The starting design was an antibody Fv directed at a bacterial helix-turn-helix domain-containing protein.

Target: MSGEQTVEPICVRINEAARMIGIGRTKLYELISTGELETVKIGKATRVTTSSLHDLVRRRRARDQRA

Starting design: VH: QVQLQQSGPRLVRPSQTLSLTCAISGDSVKKLFVLWSWIRQSPSRGLEWLGRTYYVGIWKNDYAVSVKSRITVNPDTSRNQFTLQLNSVTPEDTALYYCARWSGFSTPDHKPDFYWGQGTLVTVSS VL: QSALTQPASVSGSPGQSITISCTGTSSDDGRFYKVSWYQQHPDKAPKVLLYEVSKRASGVSSRFSGSKSGNTASLTISGLQAEDQADYHCSSRAYSEPIVFGGGTKLTVL

Computed backbone of the complex, before any changes:
């Protein structure tokens, strides 16, 4: 599953996105609604971009280091 | 298609509560991932975001620091609308008030939606 | 004392390009992002031109473009036309508030 031969998903299901950053579904929906996470639709399915998950964590680490 | 229709009084006396309503057609106030917002505009301060309400399995609100102690934004699912209440108004609250629907969704086939109400000029004066 | 600083006015001649700046107080902690630009003609509600720094809203001419470097975002209007004469506003996410607006810029087409 991991290693040099594995490609990270470009986008993931909402529940997987919540699991990946260790939060509940309600908080994940809040982050989507307020624009902190980016989504795409594939047909009728809504997915969270993995790049926006990484960007969120990066922004939060930057905030903590400024204090 | 989504339309926002504002209603409410145009003259409010100092110390009273300013109350405005934004009626929604073509969409549900309970729709996920949509922010129902109030913005005002005055010549001296320009555009000011005041607050919002949105549904994420529970109702959430965010308010601007400058009005946080005096503002309430409430959804009304039975009438498919949302309201602004601003307590203890002064003449500095005189402004053109807008409600707005803003969506955070962005896809190759879907651009975010930005809908504004028609605006309500509210004067706070004796 | 807006959280976002815009020049009060800019001007240009038909056919030229102009740039309007929007400067936040801090960008390194992710608090100056999701910049949007709005055009407002007299007596009308603002209209979204750009969102997410550089993405054009539906029906917006490619003459409008946006960029961001550090804590400054820019709206560039190329090939100025008389109809571009309007007020232009920016907004972004800020530290203490989900959305803040700049003070606005009046564009005069000479």
């Amino acid at each position: 599953m991991s290693g040099e031969q594995t490609v990270e998903p470009i986008c993931v299901r909402i529940n997987e996105a919540a699991r990946m950053i260790g939060i509940g579904r309600t908080k994940l929906y809040e982050l989507i609604s307020t624009g902190e996470l980016e989504t795409v639709k594939i047909g009728k399915a809504t997915r969270v971009t993995t790049s926006s998950l990484h960007d969120l964590v990066r922004r939060r680490r930057a905030r903590d280091q400024r204090a | 298609q989504v339309q926002l229709q504002q209603s409410g009084p145009r003259l409010v006396r100092p110390s009273q509560t300013l109350s405005l309503t934004c009626a929604i057609s073509g969409d549900s106030v309970k729709k996920l991932f949509v922010l129902w917002s109030w913005i005002r505009q005055s010549p001296s301060r320009g555009l000011e975001w005041l607050g919002r309400t949105y549904y994420v399995g529970i109702w959430k609100n965010d308010y601007a620091v400058s009005v946080k102690s005096r503002i309430t934004v409430n959804p009304d699912t039975s009438r498919n609308q949302f309201t602004l209440q601003l307590n203890s108004v002064t003449p500095e609250d005189t402004a053109l008030y807008y409600c707005a629907r803003w969506s955070g969704f962005s896809t190759p086939d879907h651009k975010p939606d930005f809908y504004w109400g028609q605006g309500t000029l509210v004067t706070v004066s004796s | 004392q807006s959280a976002l600083t815009q020049p009060a006015s800019v001007s240009g001649s038909p056919g030229q390009s102009i740039t309007i700046s929007c400067t936040g107080t801090s960008s390194d902690d992710g608090r100056f992002y999701k910049v949007s630009w709005y055009q407002q003609h007299p007596d009308k509600a603002p209209k979204v031109l750009l969102y997410e720094v550089s993405k054009r809203a539906s029906g917006v001419s490619s003459r409008f473009s946006g960029s961001k470097s550090g804590n400054t975002a820019s709206l560039t209007i190329s090939g100025l036309q008389a109809e571009d004469q309007a007020d232009y506003h920016c907004s972004s996410r800020a530290y203490s508030e989900p959305i803040v607006f700049g003070g606005g810029t009046k564009l005069t087409v000479l």

Nothing was measured: all structures and effects on binding were computed. Residues are numbered sequentially along each chain.

Heavy-chain CDR-H1 and CDR-H2 covered the target helix spanning Thr26 to Thr34, largely with nonpolar and aromatic side chains, while CDR-H3 reached the target's strands. Light-chain CDR-L1 faced target Arg59, Arg63 and Arg66. Each trial was built on the best design so far, the incumbent.

## Trial 1

Light-chain Ser26 to Glu was predicted to leave the binder about as potent as the starting design, which stayed. Serine had only grazed target Arg66, and glutamate found no lasting partner despite its complementary charge.

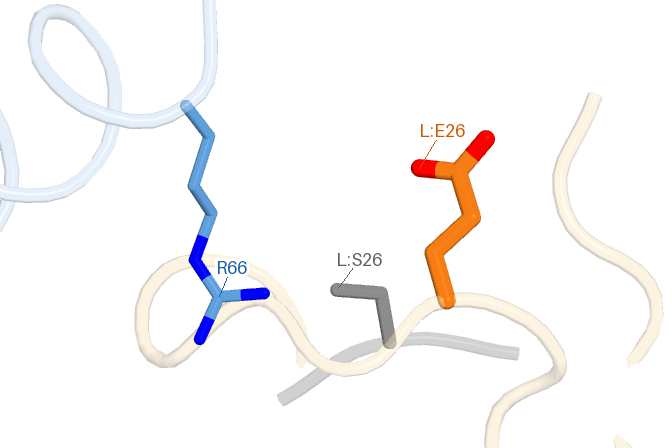
Light-chain Ser26 to Glu with target Arg66, showing the old side chain in gray, the new in orange and the target in blue. These views use one predicted model apiece and draw its polar contacts as dashes; the text goes by what most predictions agree on, which may be fewer bonds.

## Trial 2

Carrying light-chain Arg31 to Tyr, the binder was expected to attach more firmly and became the incumbent. Tyrosine rested against target Arg63, probably relieving repulsion between the arginines. Backbone hydrogen bonds formed from light-chain Asp29 and Gly30 to target Arg66 and Arg63, respectively, although light-chain Arg93 left target Thr34 and approached Arg63.

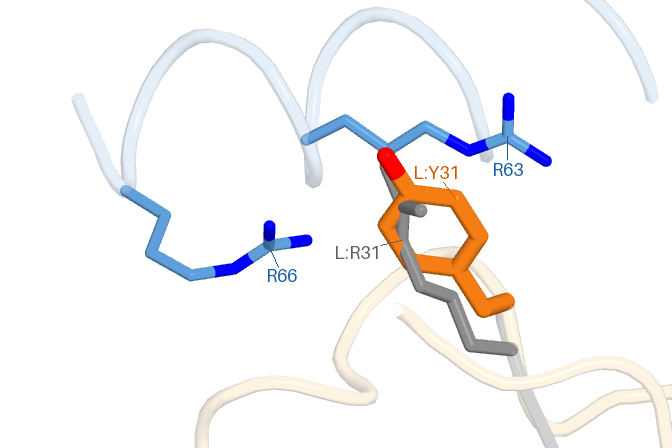
Light-chain Arg31 to Tyr with target Arg63 and Arg66.

## Trial 3

With heavy-chain Arg52 to Pro and Val56 to Leu, modelled recognition was far poorer than the incumbent's. The original residues had touched target Thr34 and Tyr29, respectively, but the variant could not be placed reliably. Proline may have distorted CDR-H2, though neither mutation was tested alone.

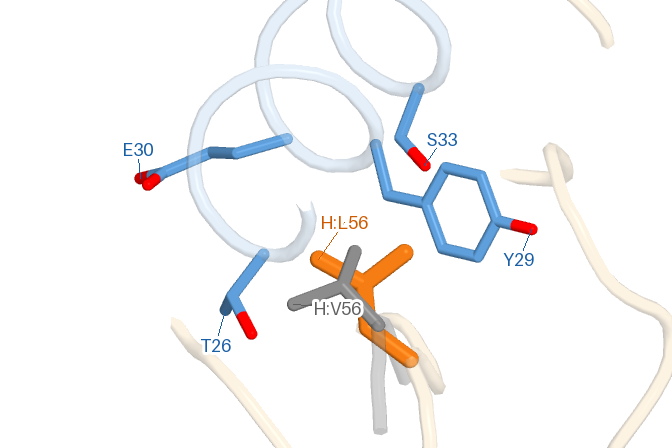
Heavy-chain Val56 to Leu with target Thr26, Tyr29, Glu30 and Ser33.

## Trial 4

For heavy-chain Arg52 to His and Ile58 to Phe, the computed effect was roughly neutral, and neither was kept. Histidine gave up arginine's contact with target Thr34, while phenylalanine replaced isoleucine against target Thr26. The arginine's contact therefore seemed dispensable.

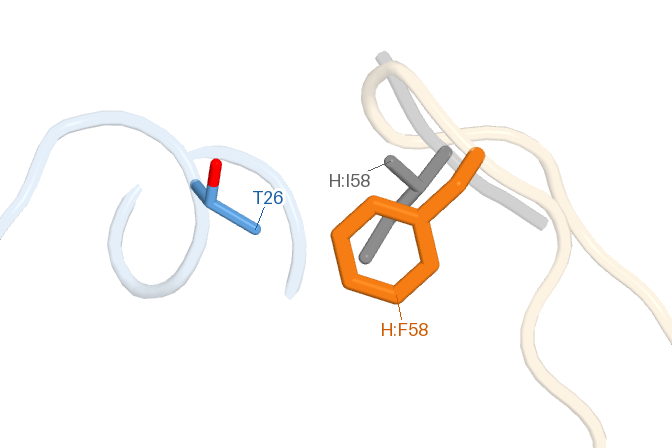
Heavy-chain Ile58 to Phe with target Thr26.

## Trial 5

Heavy-chain Leu32 to Met with light-chain Gly30 to Glu reduced predicted affinity. Methionine retained the contact with target Tyr29. Glutamate formed a salt bridge to target Arg60, but approached the like-charged Glu36 and lost glycine's backbone hydrogen bond to target Arg63. Those costs may have outweighed the bridge.

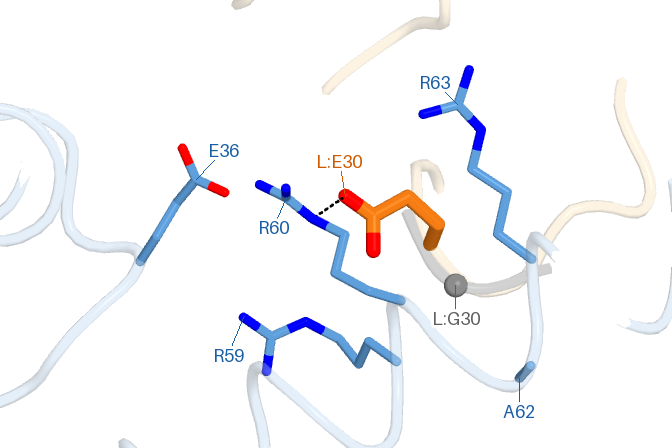
Light-chain Gly30 to Glu with target Glu36, Arg60 and Arg63.

## Trial 6

Light-chain Ser27 to Tyr and Asp29 to Gly were predicted to make the binder less potent. Tyrosine kept serine's backbone hydrogen bond to target Arg66 and added packing, but position 29 let go of that arginine. Light-chain Gly30 also lost its bond to target Arg63, suggesting a loosened loop.

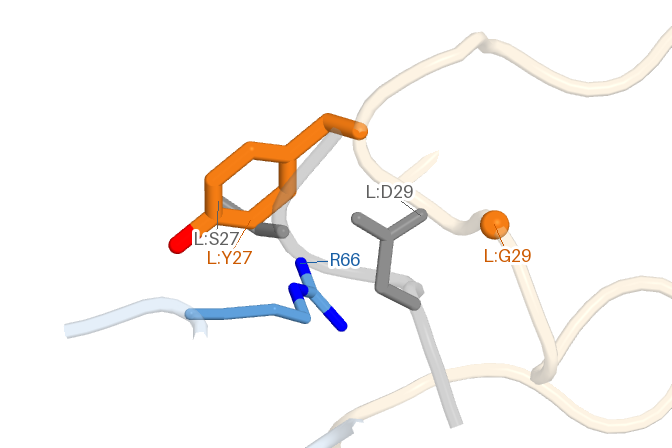
Light-chain Ser27 to Tyr and Asp29 to Gly with target Arg66.

## Trial 7

With heavy-chain Phe105 to Gln and light-chain Ser27 to Asp, the binder was expected to hold more firmly, and both were kept. Phenylalanine had lain against target Thr39 and Lys41. Glutamine hydrogen-bonded to the target backbone at Ile32 and Thr39, and to the Thr39 side chain.

Its amide, both donor and acceptor, appeared to suit this exposed backbone. Light-chain Asp27 lost serine's bond to target Arg66 and only brushed it, but the mutations' contributions were not separated.

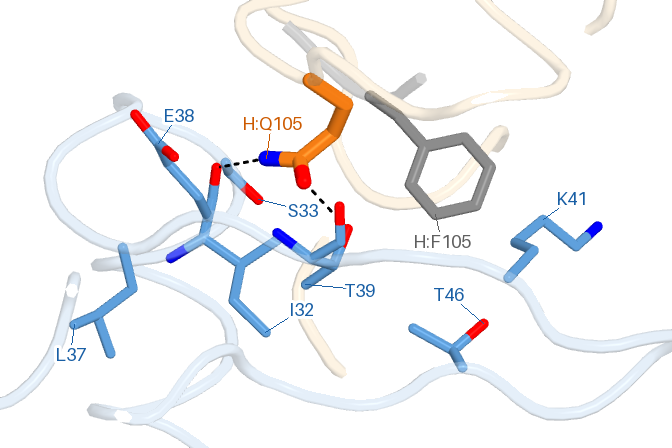
Heavy-chain Phe105 to Gln with target Ile32, Leu37, Thr39 and Lys41.

## Trial 8

In the variant with heavy-chain Lys60 to Tyr and Gln105 to Met, predicted recognition fell far below the incumbent's. Tyrosine replaced a salt bridge to target Glu30 with simple packing. Methionine, though close to glutamine in size, lost the hydrogen bonds to target Ile32 and Thr39. The salt bridge from light-chain Lys34 to target Glu38 also vanished, so lost polar pairing was the likely cause.

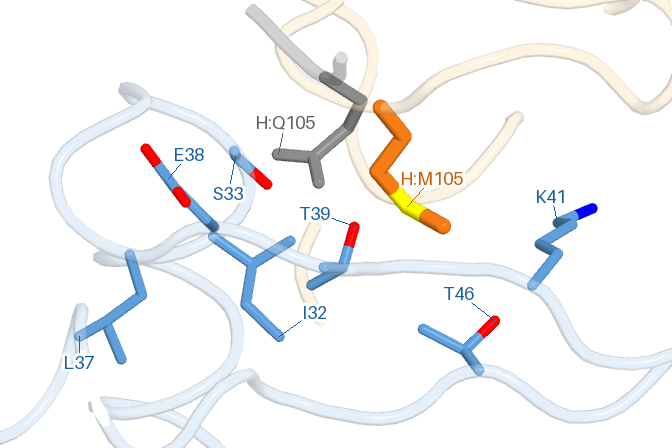
Heavy-chain Gln105 to Met with target Ile32, Glu38 and Thr39.

## Trial 9

The computed effect of heavy-chain Trp102 to Thr with light-chain Tyr31 to Trp was unfavorable. The larger ring reached target Arg60 as well as Arg63, but light-chain Gly30 lost its backbone bond. Neither residue at heavy-chain 102 held the target, so any cost there was presumably indirect.

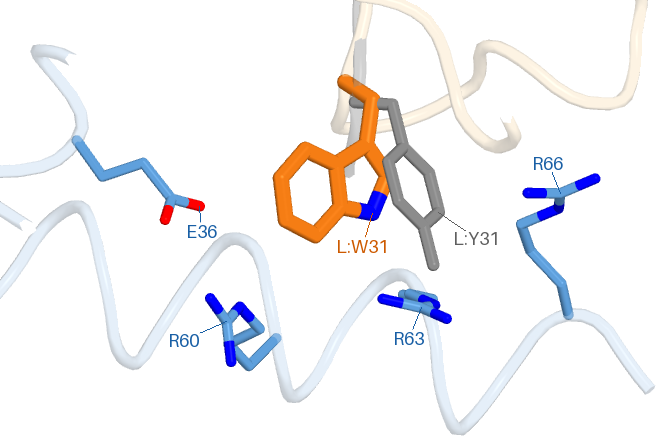
Light-chain Tyr31 to Trp with target Arg60 and Arg63.

## Trial 10

Heavy-chain Gly57 to Leu was about neutral for predicted affinity and was not kept. Unlike glycine, leucine reached target Arg25 and Tyr29. Heavy-chain Gln105 meanwhile lost its bond to the backbone of target Thr39.

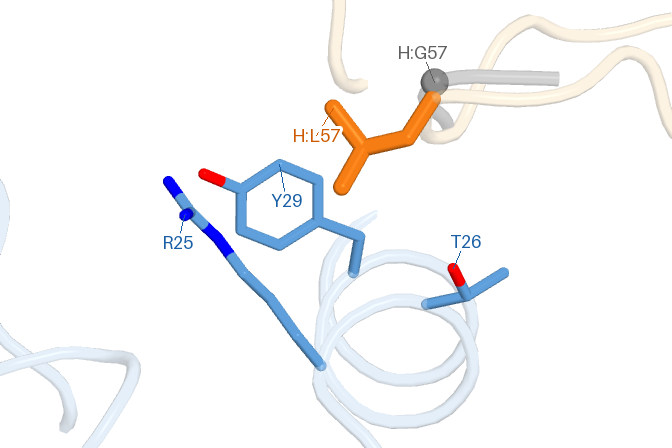
Heavy-chain Gly57 to Leu with target Arg25, Thr26 and Tyr29.

## Trial 11

Light-chain Tyr31 to Gln and Arg93 to His lowered the binder's modelled potency. Glutamine traded ring packing against target Arg63 for a bond to the Arg59 backbone, and histidine largely withdrew from target Glu36. Light-chain Lys34 lost its polar links to target Gly35 and Glu38. These losses apparently outweighed removing a positive charge near target Arg63.

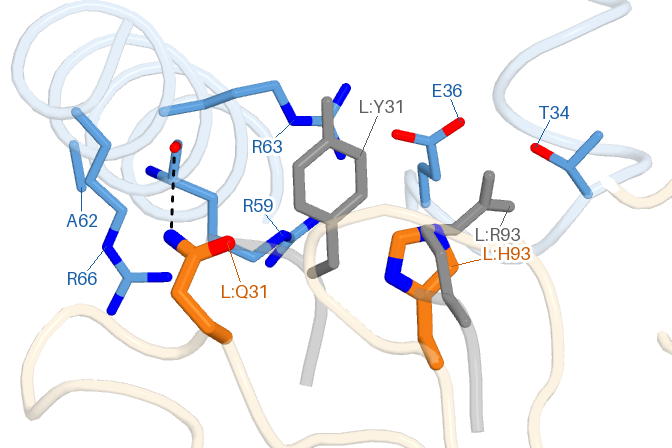
Light-chain Tyr31 to Gln and Arg93 to His with target Glu36, Arg59 and Arg63.

## Trial 12

Carrying heavy-chain Gly104 to Tyr and light-chain Ile99 to Leu, the binder was predicted to attach more firmly and became the incumbent. Glycine had scarcely reached target Ser33 and Gly35, whereas tyrosine covered Thr34 and Gly35, plausibly filling space at the helix end. Light-chain 99 stayed off the target, though an indirect contribution remained possible.

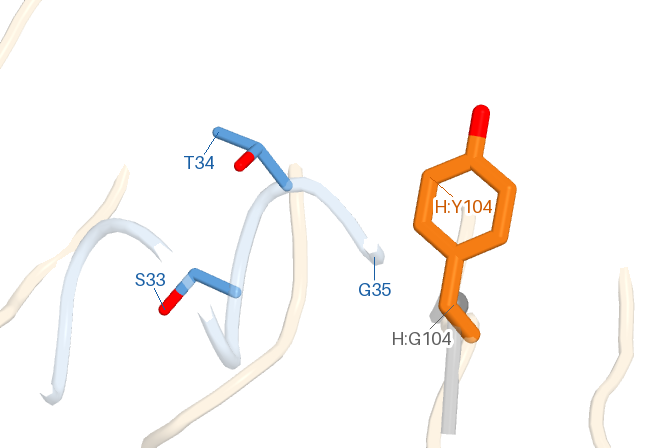
Heavy-chain Gly104 to Tyr with target Ser33, Thr34 and Gly35.

## Trial 13

In the light-chain Asp29 to Leu variant, computed recognition was poorer than the incumbent's. Leucine leaned on target Arg66, which aspartate had only skimmed, but hydrogen bonds from light-chain Gly30 and Tyr33 to target Arg63 and Arg59 disappeared. Aspartate may have supported the loop's shape or complemented this basic surface.

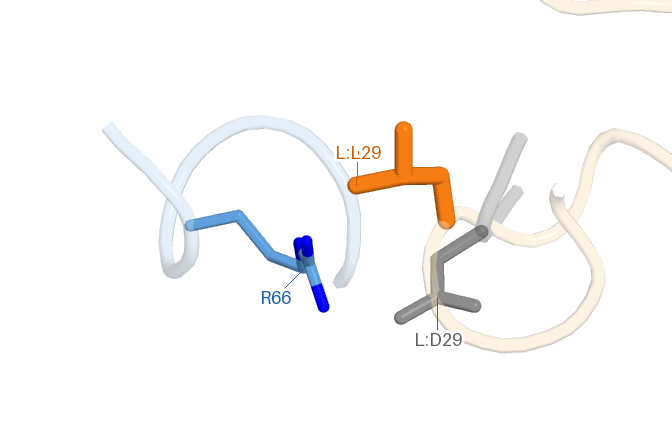
Light-chain Asp29 to Leu with target Arg66.

## Trial 14

For heavy-chain His110 to Val with light-chain Phe32 to Ile, the predicted effect was strongly unfavorable. Neither position engaged the target steadily, before or after. Yet heavy-chain Gln105 lost its bond to target Ile32, and light-chain Gly30 and Tyr31 released target Arg63, suggesting that the loops had lost internal support.

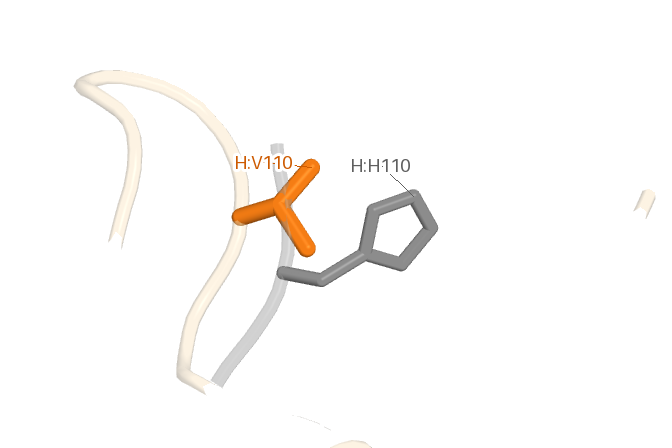
Heavy-chain His110 to Val, with no target residue near enough to draw.

## Trial 15

Light-chain Phe32 to Ile alone reduced predicted affinity, though less severely than the pair. It again made no steady contact, and light-chain Gly30 and Tyr31 again released target Arg63. Phenylalanine probably braced CDR-L1, with the heavy-chain His110 mutation adding further damage in the previous trial.

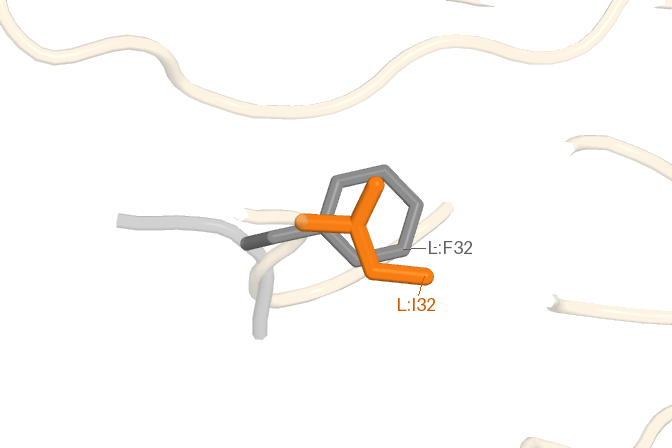
Light-chain Phe32 to Ile, with no target residue near enough to draw.

## Trial 16

Heavy-chain Gly57 to Leu, retried on the newer incumbent, left expected potency about the same and was not kept. Leucine again added contact with target Arg25 and Tyr29. Nothing was lost elsewhere this time, so the contacts did not explain the lack of benefit.

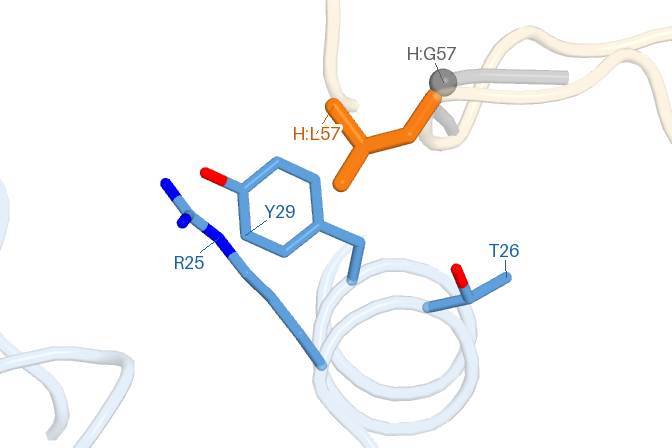
Heavy-chain Gly57 to Leu with target Arg25, Thr26 and Tyr29.

## The final design

The best design came from trial 12 and was predicted to bind far better than the start, with moderate confidence in its interface. It carried heavy-chain Gly104 to Tyr and Phe105 to Gln, plus light-chain Ser27 to Asp, Arg31 to Tyr and Ile99 to Leu.

Final design: VH: QVQLQQSGPRLVRPSQTLSLTCAISGDSVKKLFVLWSWIRQSPSRGLEWLGRTYYVGIWKNDYAVSVKSRITVNPDTSRNQFTLQLNSVTPEDTALYYCARWSYQSTPDHKPDFYWGQGTLVTVSS VL: QSALTQPASVSGSPGQSITISCTGTSDDDGYFYKVSWYQQHPDKAPKVLLYEVSKRASGVSSRFSGSKSGNTASLTISGLQAEDQADYHCSSRAYSEPLVFGGGTKLTVL

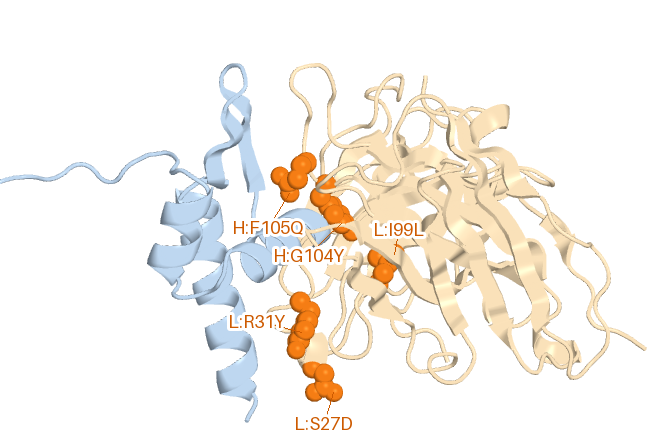
The final complex, with the target pale blue, the binder pale orange and side chains changed from the start as orange spheres.

## What the target wanted

On the heavy chain, the predictions favored designs with nonpolar or aromatic residues at 32, 33, 35, 54, 56 and 58 along the target helix around Tyr29, and Lys60 opposite target Glu30. They also favored a ring at heavy-chain 104 over the helix end and an amide at 105 bonding to the target backbone at Ile32, Leu37 and Thr39, although each arrived with another mutation.

On the light chain, they favored tyrosine over arginine at 31, facing target Arg63, in a loop retaining Asp29, Gly30 and Phe32. Light-chain Tyr33 bonded to target Arg59, while light-chain Lys34 and Arg93 supplied positive partners for target Glu38 and Glu36.

The predictions argued against trading polar pairs for nonpolar bulk, disturbing apparent loop supports such as light-chain Phe32 and heavy-chain His110, and possibly proline at heavy-chain 52. Extra contact alone, as at heavy-chain 57, brought no predicted gain.